Engineer: The target is a hemerythrin-like domain-containing protein from Alphaproteobacteria.

Target sequence: MTEAAAPSEPTALTRHIEERSHARHREQLPQLVAMAERVEDVHFGDVGVPDGLSALLHQMIGELEVQMKKEELILFPAIRKGGMPGIETPIAVMRADHARHDRELAEVFRLTANLTLPDGACGTWTGLYRGLDEFTRDLTEHMRLENDVLFPQFEAERRADV

Starting minibinder sequence: SYNLNEEDLKYVNKIVKILTKYEGIDEKELRNHVEKRMAGIKYGGKDEGSVELLLKLPVKKPEDLDEMLEIVKEFVKINQ

The predicted pose of the binder on its target:
């Protein structure tokens, strides 16, 4: 309904990202790690078990929390002040982090056969793949808002081209 | 060699100590990078230098970022 109405104005957009994307990721990921651990433990050796998924998700939690803190405590406050000279360099670092998350999402889909549940998957396994579908969509939209809407407004080359 | 005095270097050492806990970190290269950025804070724009330092360093844990933020805030205070 209002998902297509994310604001374009930088201050409002950074608040939207914090309140929608960051809050969502923090809520989702600990549960997903726990479910992945349980599926890998309970179904050890079974066909289709996404071996390595819990380790990947645990790695992603740490990386995302660092990124979200950098955004909340450092980058977004600078953006809300109207940016700063040389802000394109820290933005490039954030874009590189996003590229790493894209590769990690691709690995999630590889390990889970594109979130395909095997026959006889238990309720925890079903819940895990539903939660991953939601999380991967949320993270992709989070990165799109930053890469395609927010960051271009503060990159000197793009502004100079106008 | 970036014109940091001994008090300044204590802050550099604190940041380096946090980050060298991570695997694969070249301490000498890291130290040089941190010294350069801290000198940028000391002799340049405090806000710009702090953002650049904190966002570019290879932090892997959120609690380490919290600690580095406090170190940088204190460094800015002593160099106002």
């Amino acid at each position: 309904m209002t998902e297509a109405a994310a604001p374009s104005e930088p201050t409002a957009l950074t608040r939207h990202i914090e309140e929608r994307s960051h809050a969502r990721h923090r809520e989702q990921l600990p549960q997903l790690v726990a479910m992945a651990e349980r599926v890998e433990d309970v179904h050890f050796g079974d066909v289709g078990v996404p071996d390595g998924l819990s380790a990947l998700l645990h790695q992603m939690i740490g990386e995302l929390e660092v990124q979200m803190k950098k955004e909340e405590l450092i980058l977004f406050p600078a953006i809300r002040k109207g940016g700063m000279p040389g802000i394109e360099t820290p933005i490039a670092v954030m874009r590189a982090d996003h590229a790493r998350h894209d590769r990690e999402l691709a690995e999630v889909f590889r390990l889970t056969a594109n979130l395909t549940l095997p026959d006889g998957a238990c309720g925890t396994w079903t819940g895990l793949y539903r939660g991953l579908d939601e999380f991967t969509r949320d993270l992709t939209e989070h990165m799109r808002l930053e890469n395609d809407v927010l960051f271009p407004q503060f990159e000197a080359e793009r502004r100079a081209d106008v | 060699s970036y014109n940091l005095n001994e008090e300044d270097l204590k802050y550099v050492n604190k940041i380096v100590k946090i980050l060298t806990k991570y695997e694969g970190i070249d301490e000498k290269e890291l130290r040089n990078h941190v010294e350069k950025r801290m000198a940028g804070i000391k002799y340049g724009g405090k806000d710009e230098g702090s953002v650049e330092l904190l966002l570019k360093l290879p932090v892997k844990k959120p609690e380490d970022l919290d600690e580095m933020l406090e170190i940088v805030k204190e460094f800015v205070k002593i160099n106002q």

All structures and effects of sequence changes here are inferred from computational predictions, not measured.

What does Leu55Ile + Leu57Val do to the binder?

Analyst: It ranks far worse than the start, which remains the working design. Both original leucines make backbone hydrogen bonds to target Lys70, and Leu55, in helix 3, also rests against the target's Lys70, Ile74, Leu75 and Pro90. The variant has no reliable bound pose. Both new side chains branch at the beta carbon, next to the backbone, and may fit poorly, but neither can be blamed individually.

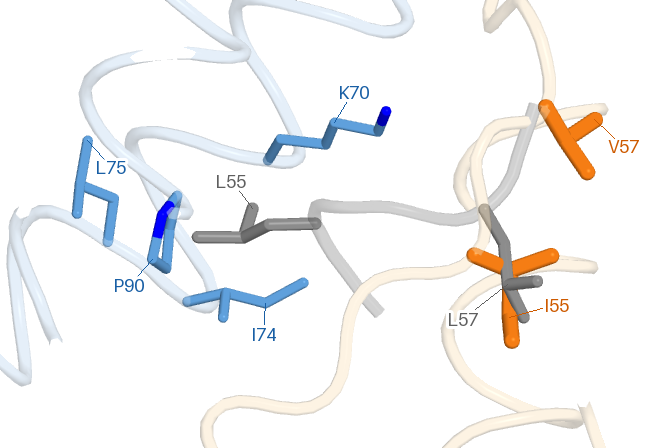
Leu55Ile + Leu57Val laid onto the earlier pose, with old side chains gray, new ones orange, and target Lys70, Ile74, Leu75 and Pro90 blue. Only one of the repeated predictions is pictured each time, with dashes for its possible hydrogen bonds; the text follows the consensus of the predictions, so the two can differ.

Engineer: What about Leu54Ile, also in helix 3?

Analyst: That is predicted to weaken binding, so leucine stays. Either residue contacts target Ile74. Elsewhere, binder Leu65 gains target Val66 while binder Pro62 loses target Lys69, suggesting that the altered shape shifts how helix 4 sits.

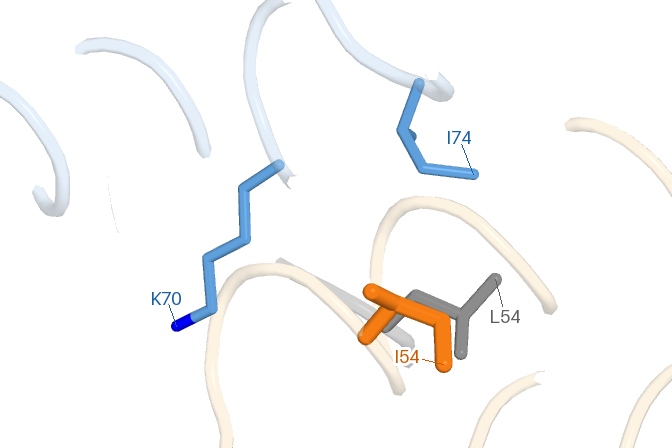
Leu54Ile beside target Lys70 and Ile74.

Engineer: How does Leu55Met fare?

Analyst: It is expected to enhance affinity and enters the working design. Methionine keeps leucine's backbone hydrogen bond and all its packing partners, and also reaches target Met94. A longer, flexible side chain probably fills this hydrophobic pocket more completely.

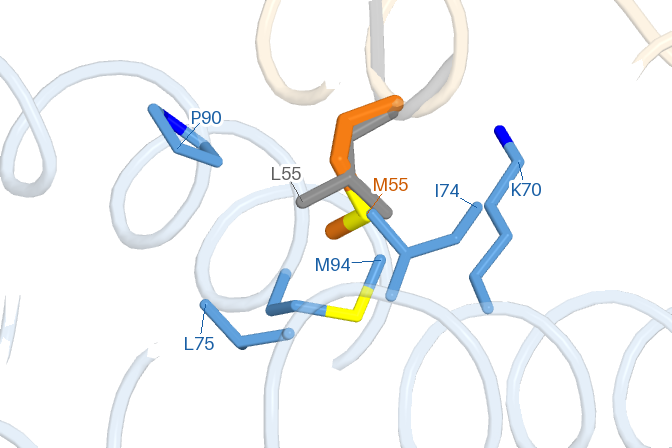
Leu55Met among target Lys70, Ile74, Leu75, Pro90 and Met94.

Engineer: And Glu6Lys, in helix 1?

Analyst: The ranking is essentially unchanged, and Glu6 stays. Neither residue makes steady contact with the target, which likely explains why reversing the charge matters so little.

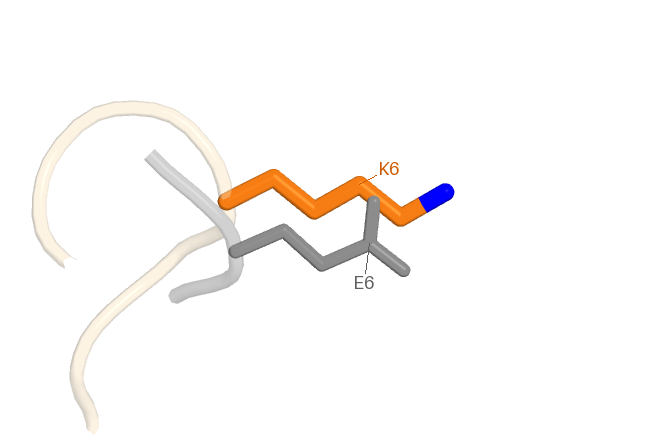
Glu6Lys, with no target residue close enough to be drawn.

Engineer: What happens with Leu65Ala, in helix 4?

Analyst: It is computed to be highly unfavorable and is dropped. Leucine lies against target Lys69 and Lys70, whereas alanine only grazes Lys69. Lysine has a long hydrocarbon stem beneath its charged tip, and alanine seems too short to cover those stems.

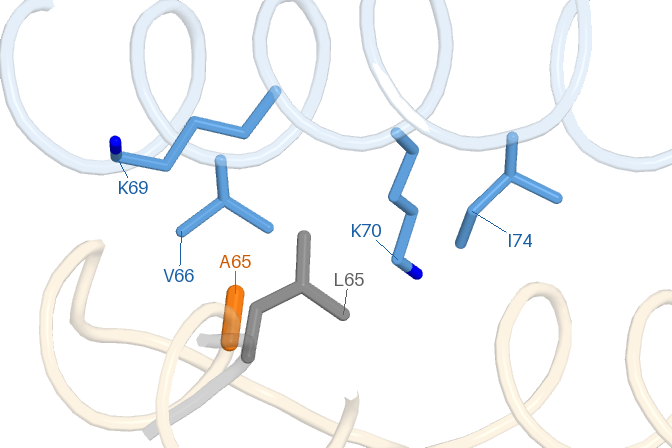
Leu65Ala facing target Val66, Lys69, Lys70 and Ile74.

Engineer: How does Met55Thr compare with the working design?

Analyst: It comes out behind in the prediction, so methionine remains. Threonine preserves the backbone hydrogen bond to target Lys70 and still meets Ile74 and Pro90, but loses the packing against Lys70, Leu75 and Met94. A short, polar side chain apparently leaves the pocket underfilled.

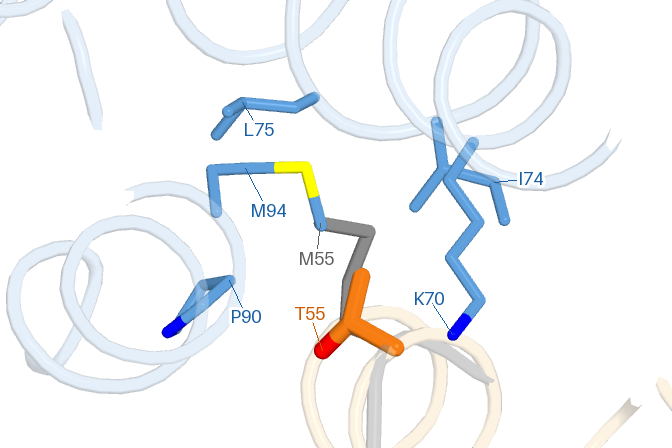
Met55Thr with target Lys70, Ile74, Leu75, Pro90 and Met94.

Engineer: What about Lys60Leu, in the loop between helices 3 and 4?

Analyst: That is expected to reduce affinity sharply, and Lys60 is retained. The lysine only brushes target Gly62 and Val66, yet with leucine the binder cannot be placed with confidence. Such light contacts don't explain so large a loss.

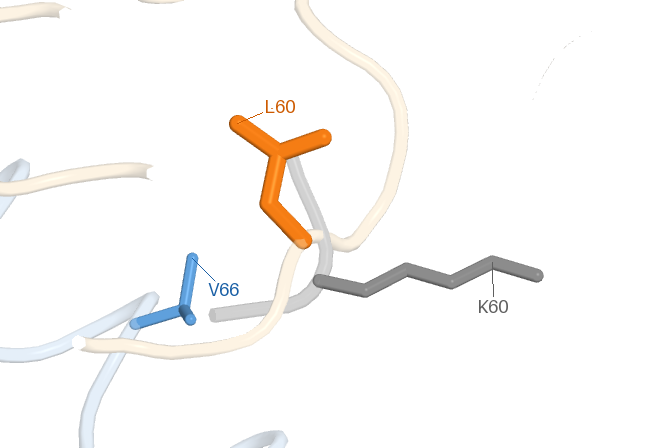
Lys60Leu near target Val66.

Engineer: And Asp47Ser + Lys60His?

Analyst: The pair ranks worse, and neither is kept. In helix 3, Asp47 lightly touches target Met84, while serine has no steady contact. His60 still skims target Val66 but no longer Gly62. Lost charges could matter, though the two effects can't be separated.

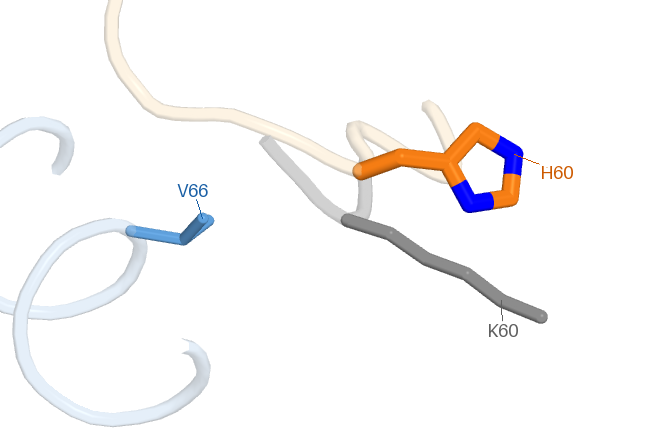
Lys60His near target Val66.

Engineer: What does Leu65Gln do?

Analyst: It is predicted to weaken binding greatly, so leucine stays. Where leucine covers target Lys69 and Lys70, glutamine leaves the binder without a dependable pose. It is much closer to leucine's size than alanine is, which suggests that this position needs nonpolar character as well as bulk.

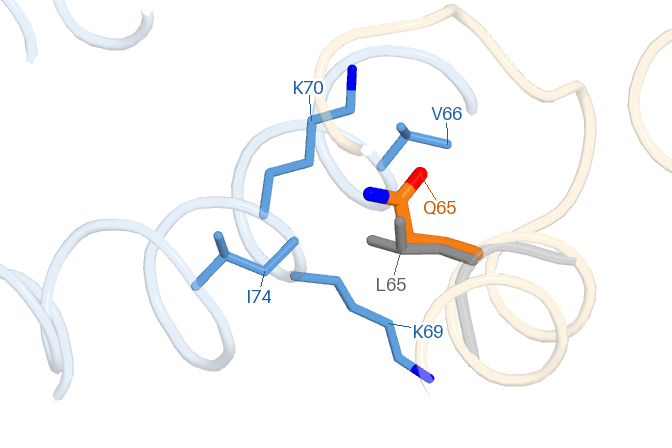
Leu65Gln laid onto the earlier pose, with target Val66, Lys69, Lys70 and Ile74.

Engineer: How about Gly45Asp + Glu52Gln?

Analyst: This variant comes out ahead in the prediction, and both replacements are carried forward. Loop position 45 has no steady target contact before or after. In helix 3, Glu52 only grazes target Thr89, whereas Gln52 nestles against target Met84 and Pro90 and hydrogen-bonds to the backbone of Gly86. A neutral amide can donate a hydrogen bond and is easier to bury than a carboxylate. That offers a plausible explanation, but no variant isolates either replacement.

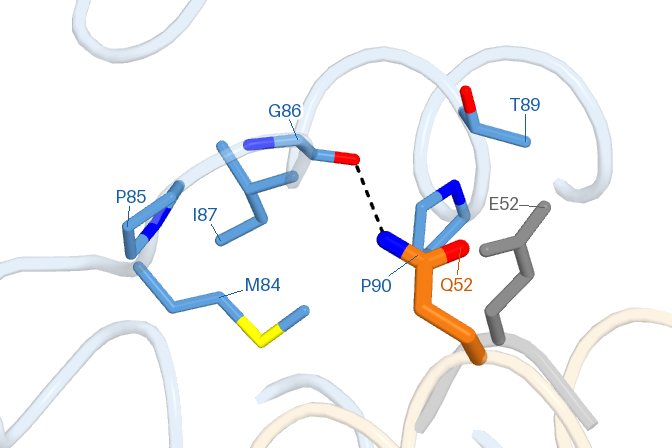
Glu52Gln beside target Met84, Pro85, Gly86, Ile87, Thr89 and Pro90.

Engineer: What is the result for Leu65Met?

Analyst: It ranks about level, and the working design keeps leucine. Methionine lies against target Lys69 and Lys70 just as leucine does. Together with the alanine and glutamine results, this points to a need for a sizeable hydrophobic side chain, with some freedom in shape.

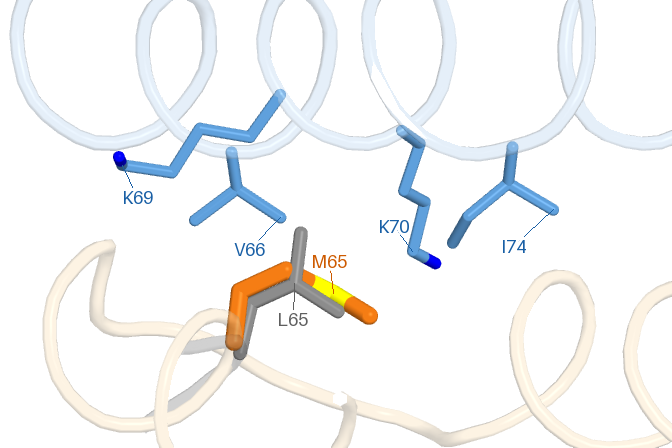
Leu65Met facing target Val66, Lys69, Lys70 and Ile74.

Engineer: And Val59Ile, in the loop after helix 3?

Analyst: Predicted binding hardly changes, so Val59 remains. Valine sits against target Val66, while isoleucine makes only glancing contact with Val66 and Lys70. The extra carbon seems to add no useful packing.

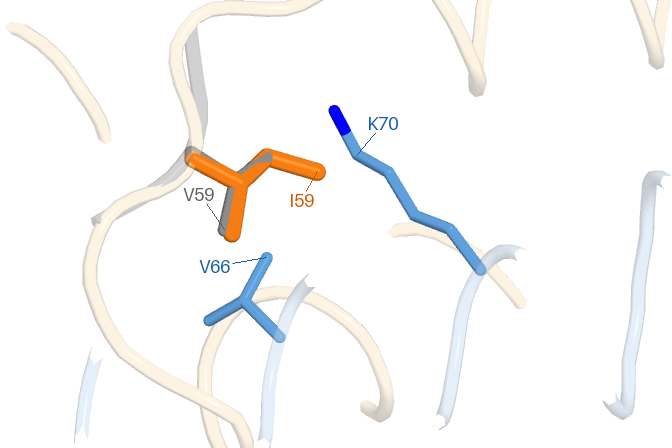
Val59Ile near target Val66 and Lys70.

Engineer: Where does Met55Val land?

Analyst: Far behind in the prediction, and it is set aside. Methionine reaches across the pocket to target Leu75 and Met94, but the valine variant yields no trustworthy pose. Valine is short and beta-branched, so it may both underfill the pocket and suit the helix poorly.

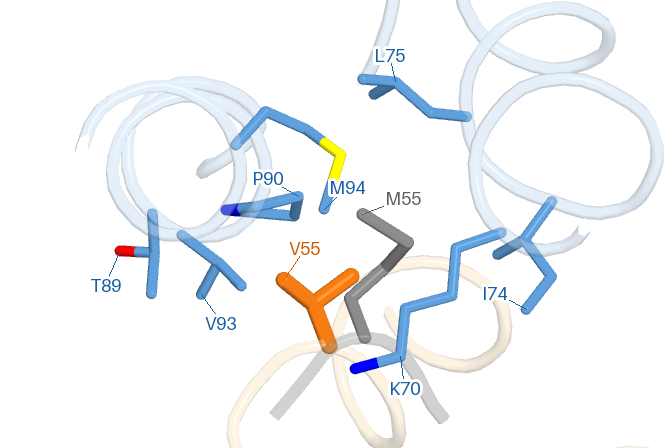
Met55Val laid onto the earlier pose, with target residues including Ile74, Leu75, Pro90 and Met94.

Engineer: And Met55Ile?

Analyst: It too ranks far worse, so Met55 stays. Methionine's pocket contacts again give way to an uncertain placement. Isoleucine is the same size as the starting leucine, which does settle here, so shape is the likelier problem. Threonine, valine and isoleucine all branch at the beta carbon and all lose ground, though the contacts don't explain why threonine loses less.

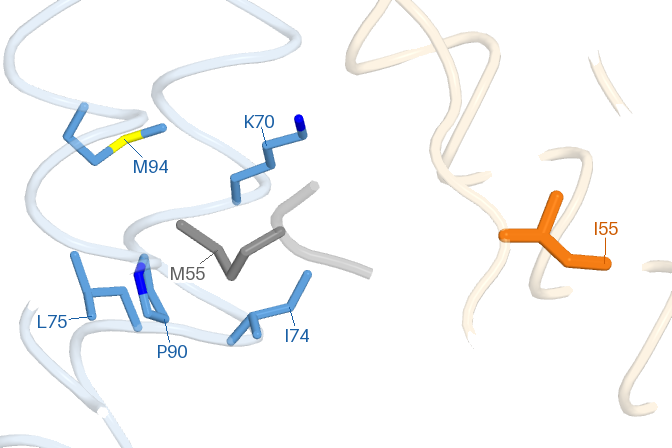
Met55Ile laid onto the earlier pose, with target Lys70, Ile74, Leu75, Pro90 and Met94.

Engineer: What does Lys56Thr do, at the end of helix 3?

Analyst: It is predicted to strengthen binding and joins the working design. Lysine leans on target Thr89, while threonine only brushes Thr89 and Val93. Elsewhere, binder Val59 gains target Lys70 and binder Leu65 gains target Ile74, while binder Val51 and Pro62 lose target Pro90 and Val66, respectively. The benefit may come from the binder settling differently against the target helix, since threonine itself touches so little.

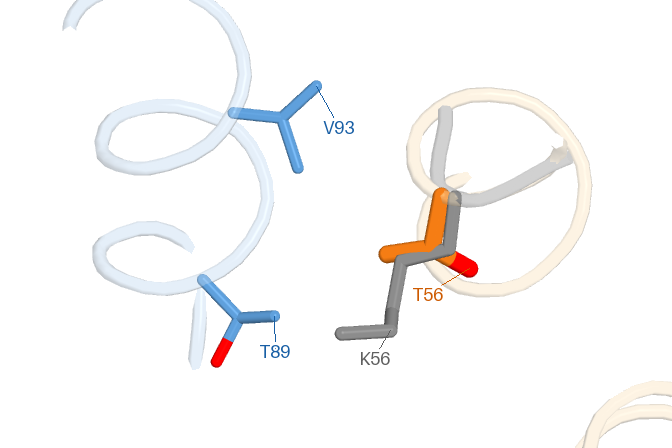
Lys56Thr beside target Thr89 and Val93.

Engineer: How does Pro62Leu fare, in helix 4?

Analyst: It is computed to be roughly neutral, and proline is kept. Both residues contact target Glu65 and Lys69, but the backbone hydrogen bond to Lys69 disappears with leucine. Binder Val59, Leu65 and Leu69 also lose their respective contacts with target Lys70, Ile74 and Leu73. Why those losses cost so little is unclear.

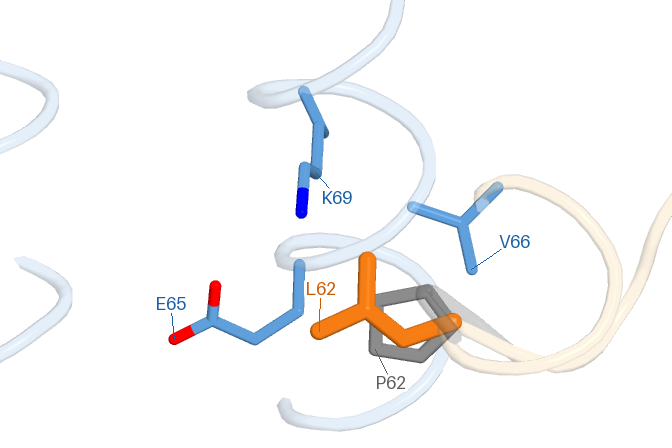
Pro62Leu with target Glu65, Val66 and Lys69.

Engineer: What about Asp66Gln, in the same helix?

Analyst: Expected affinity is about the same, so Asp66 stays. Aspartate forms a salt bridge with target Lys69, whereas glutamine only skims target Lys69 and Leu73. Binder Val59 again loses target Lys70, and binder Leu65 loses target Ile74. The salt bridge appears dispensable, perhaps because water competes for both charges.

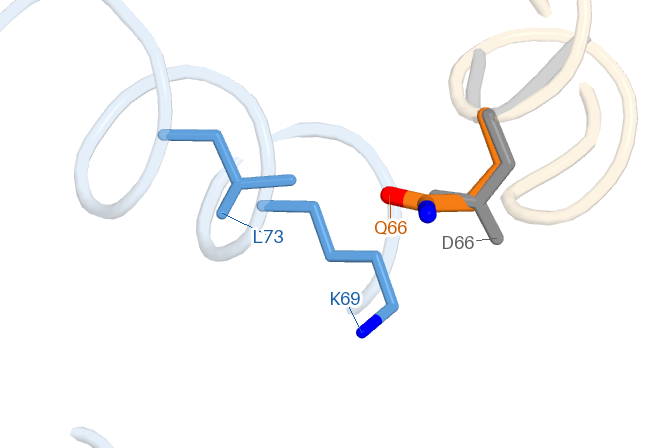
Asp66Gln near target Lys69 and Leu73.

Engineer: And Leu65Ala + Asp66Tyr?

Analyst: That combination is computed to be unfavorable and is not adopted. Alanine gives up leucine's packing against target Lys69, Lys70 and Ile74, while tyrosine trades the salt bridge for packing against target Lys69 and Leu73. Binder Pro62 gains target Val66, but binder Val59 and Leu69 lose target Lys70 and Ile74, respectively. The setback is milder than for Leu65Ala alone, so tyrosine may partly compensate, although the working design has also changed in between.

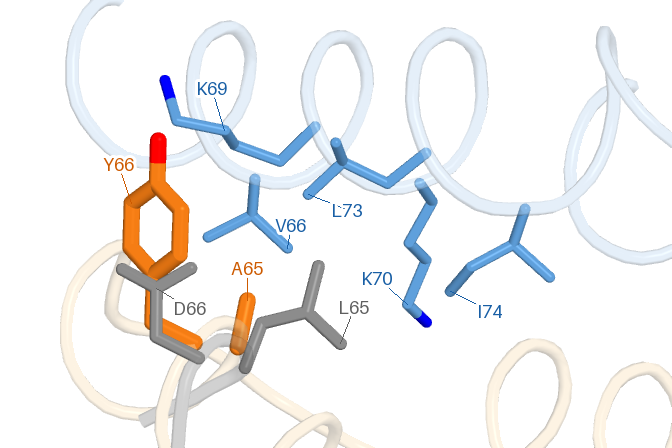
Leu65Ala + Asp66Tyr with target Val66, Lys69, Lys70, Leu73 and Ile74.

Engineer: Which design ranks best overall?

Analyst: The one carrying Gly45Asp + Glu52Gln + Leu55Met + Lys56Thr. It ranks far better than the start, and its interface is predicted with confidence.

Final sequence: SYNLNEEDLKYVNKIVKILTKYEGIDEKELRNHVEKRMAGIKYGDKDEGSVQLLMTLPVKKPEDLDEMLEIVKEFVKINQ

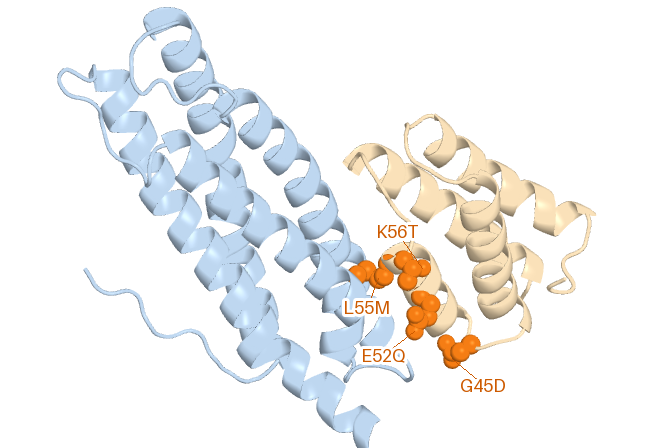
The final complex, with the target pale blue, the binder pale orange and side chains that differ from the start as orange spheres.

Engineer: What does this target want from a binder?

Analyst: The predictions favor hydrophobic packing around target Lys70 and Ile74, anchored by binder positions 55 and 65. Position 55 does best with a long, unbranched methionine reaching target Met94. Position 65 needs a substantial nonpolar side chain, leucine or methionine, across target Lys69 and Lys70. Binder Val51, Leu54 and Leu69 also surround target Ile74, and the backbone at binder positions 55 and 57 hydrogen-bonds to target Lys70.

They also favor threonine at binder position 56, and Gln52 against the target's Met84 to Gly86 loop, though that glutamine is assessed only alongside Asp45. The binder tolerates Lys6, Ile59, Leu62 or Gln66 without gain. The binder changes to avoid are beta-branched residues at 55, isoleucine at 54, small or polar residues at 65, and leucine in place of Lys60.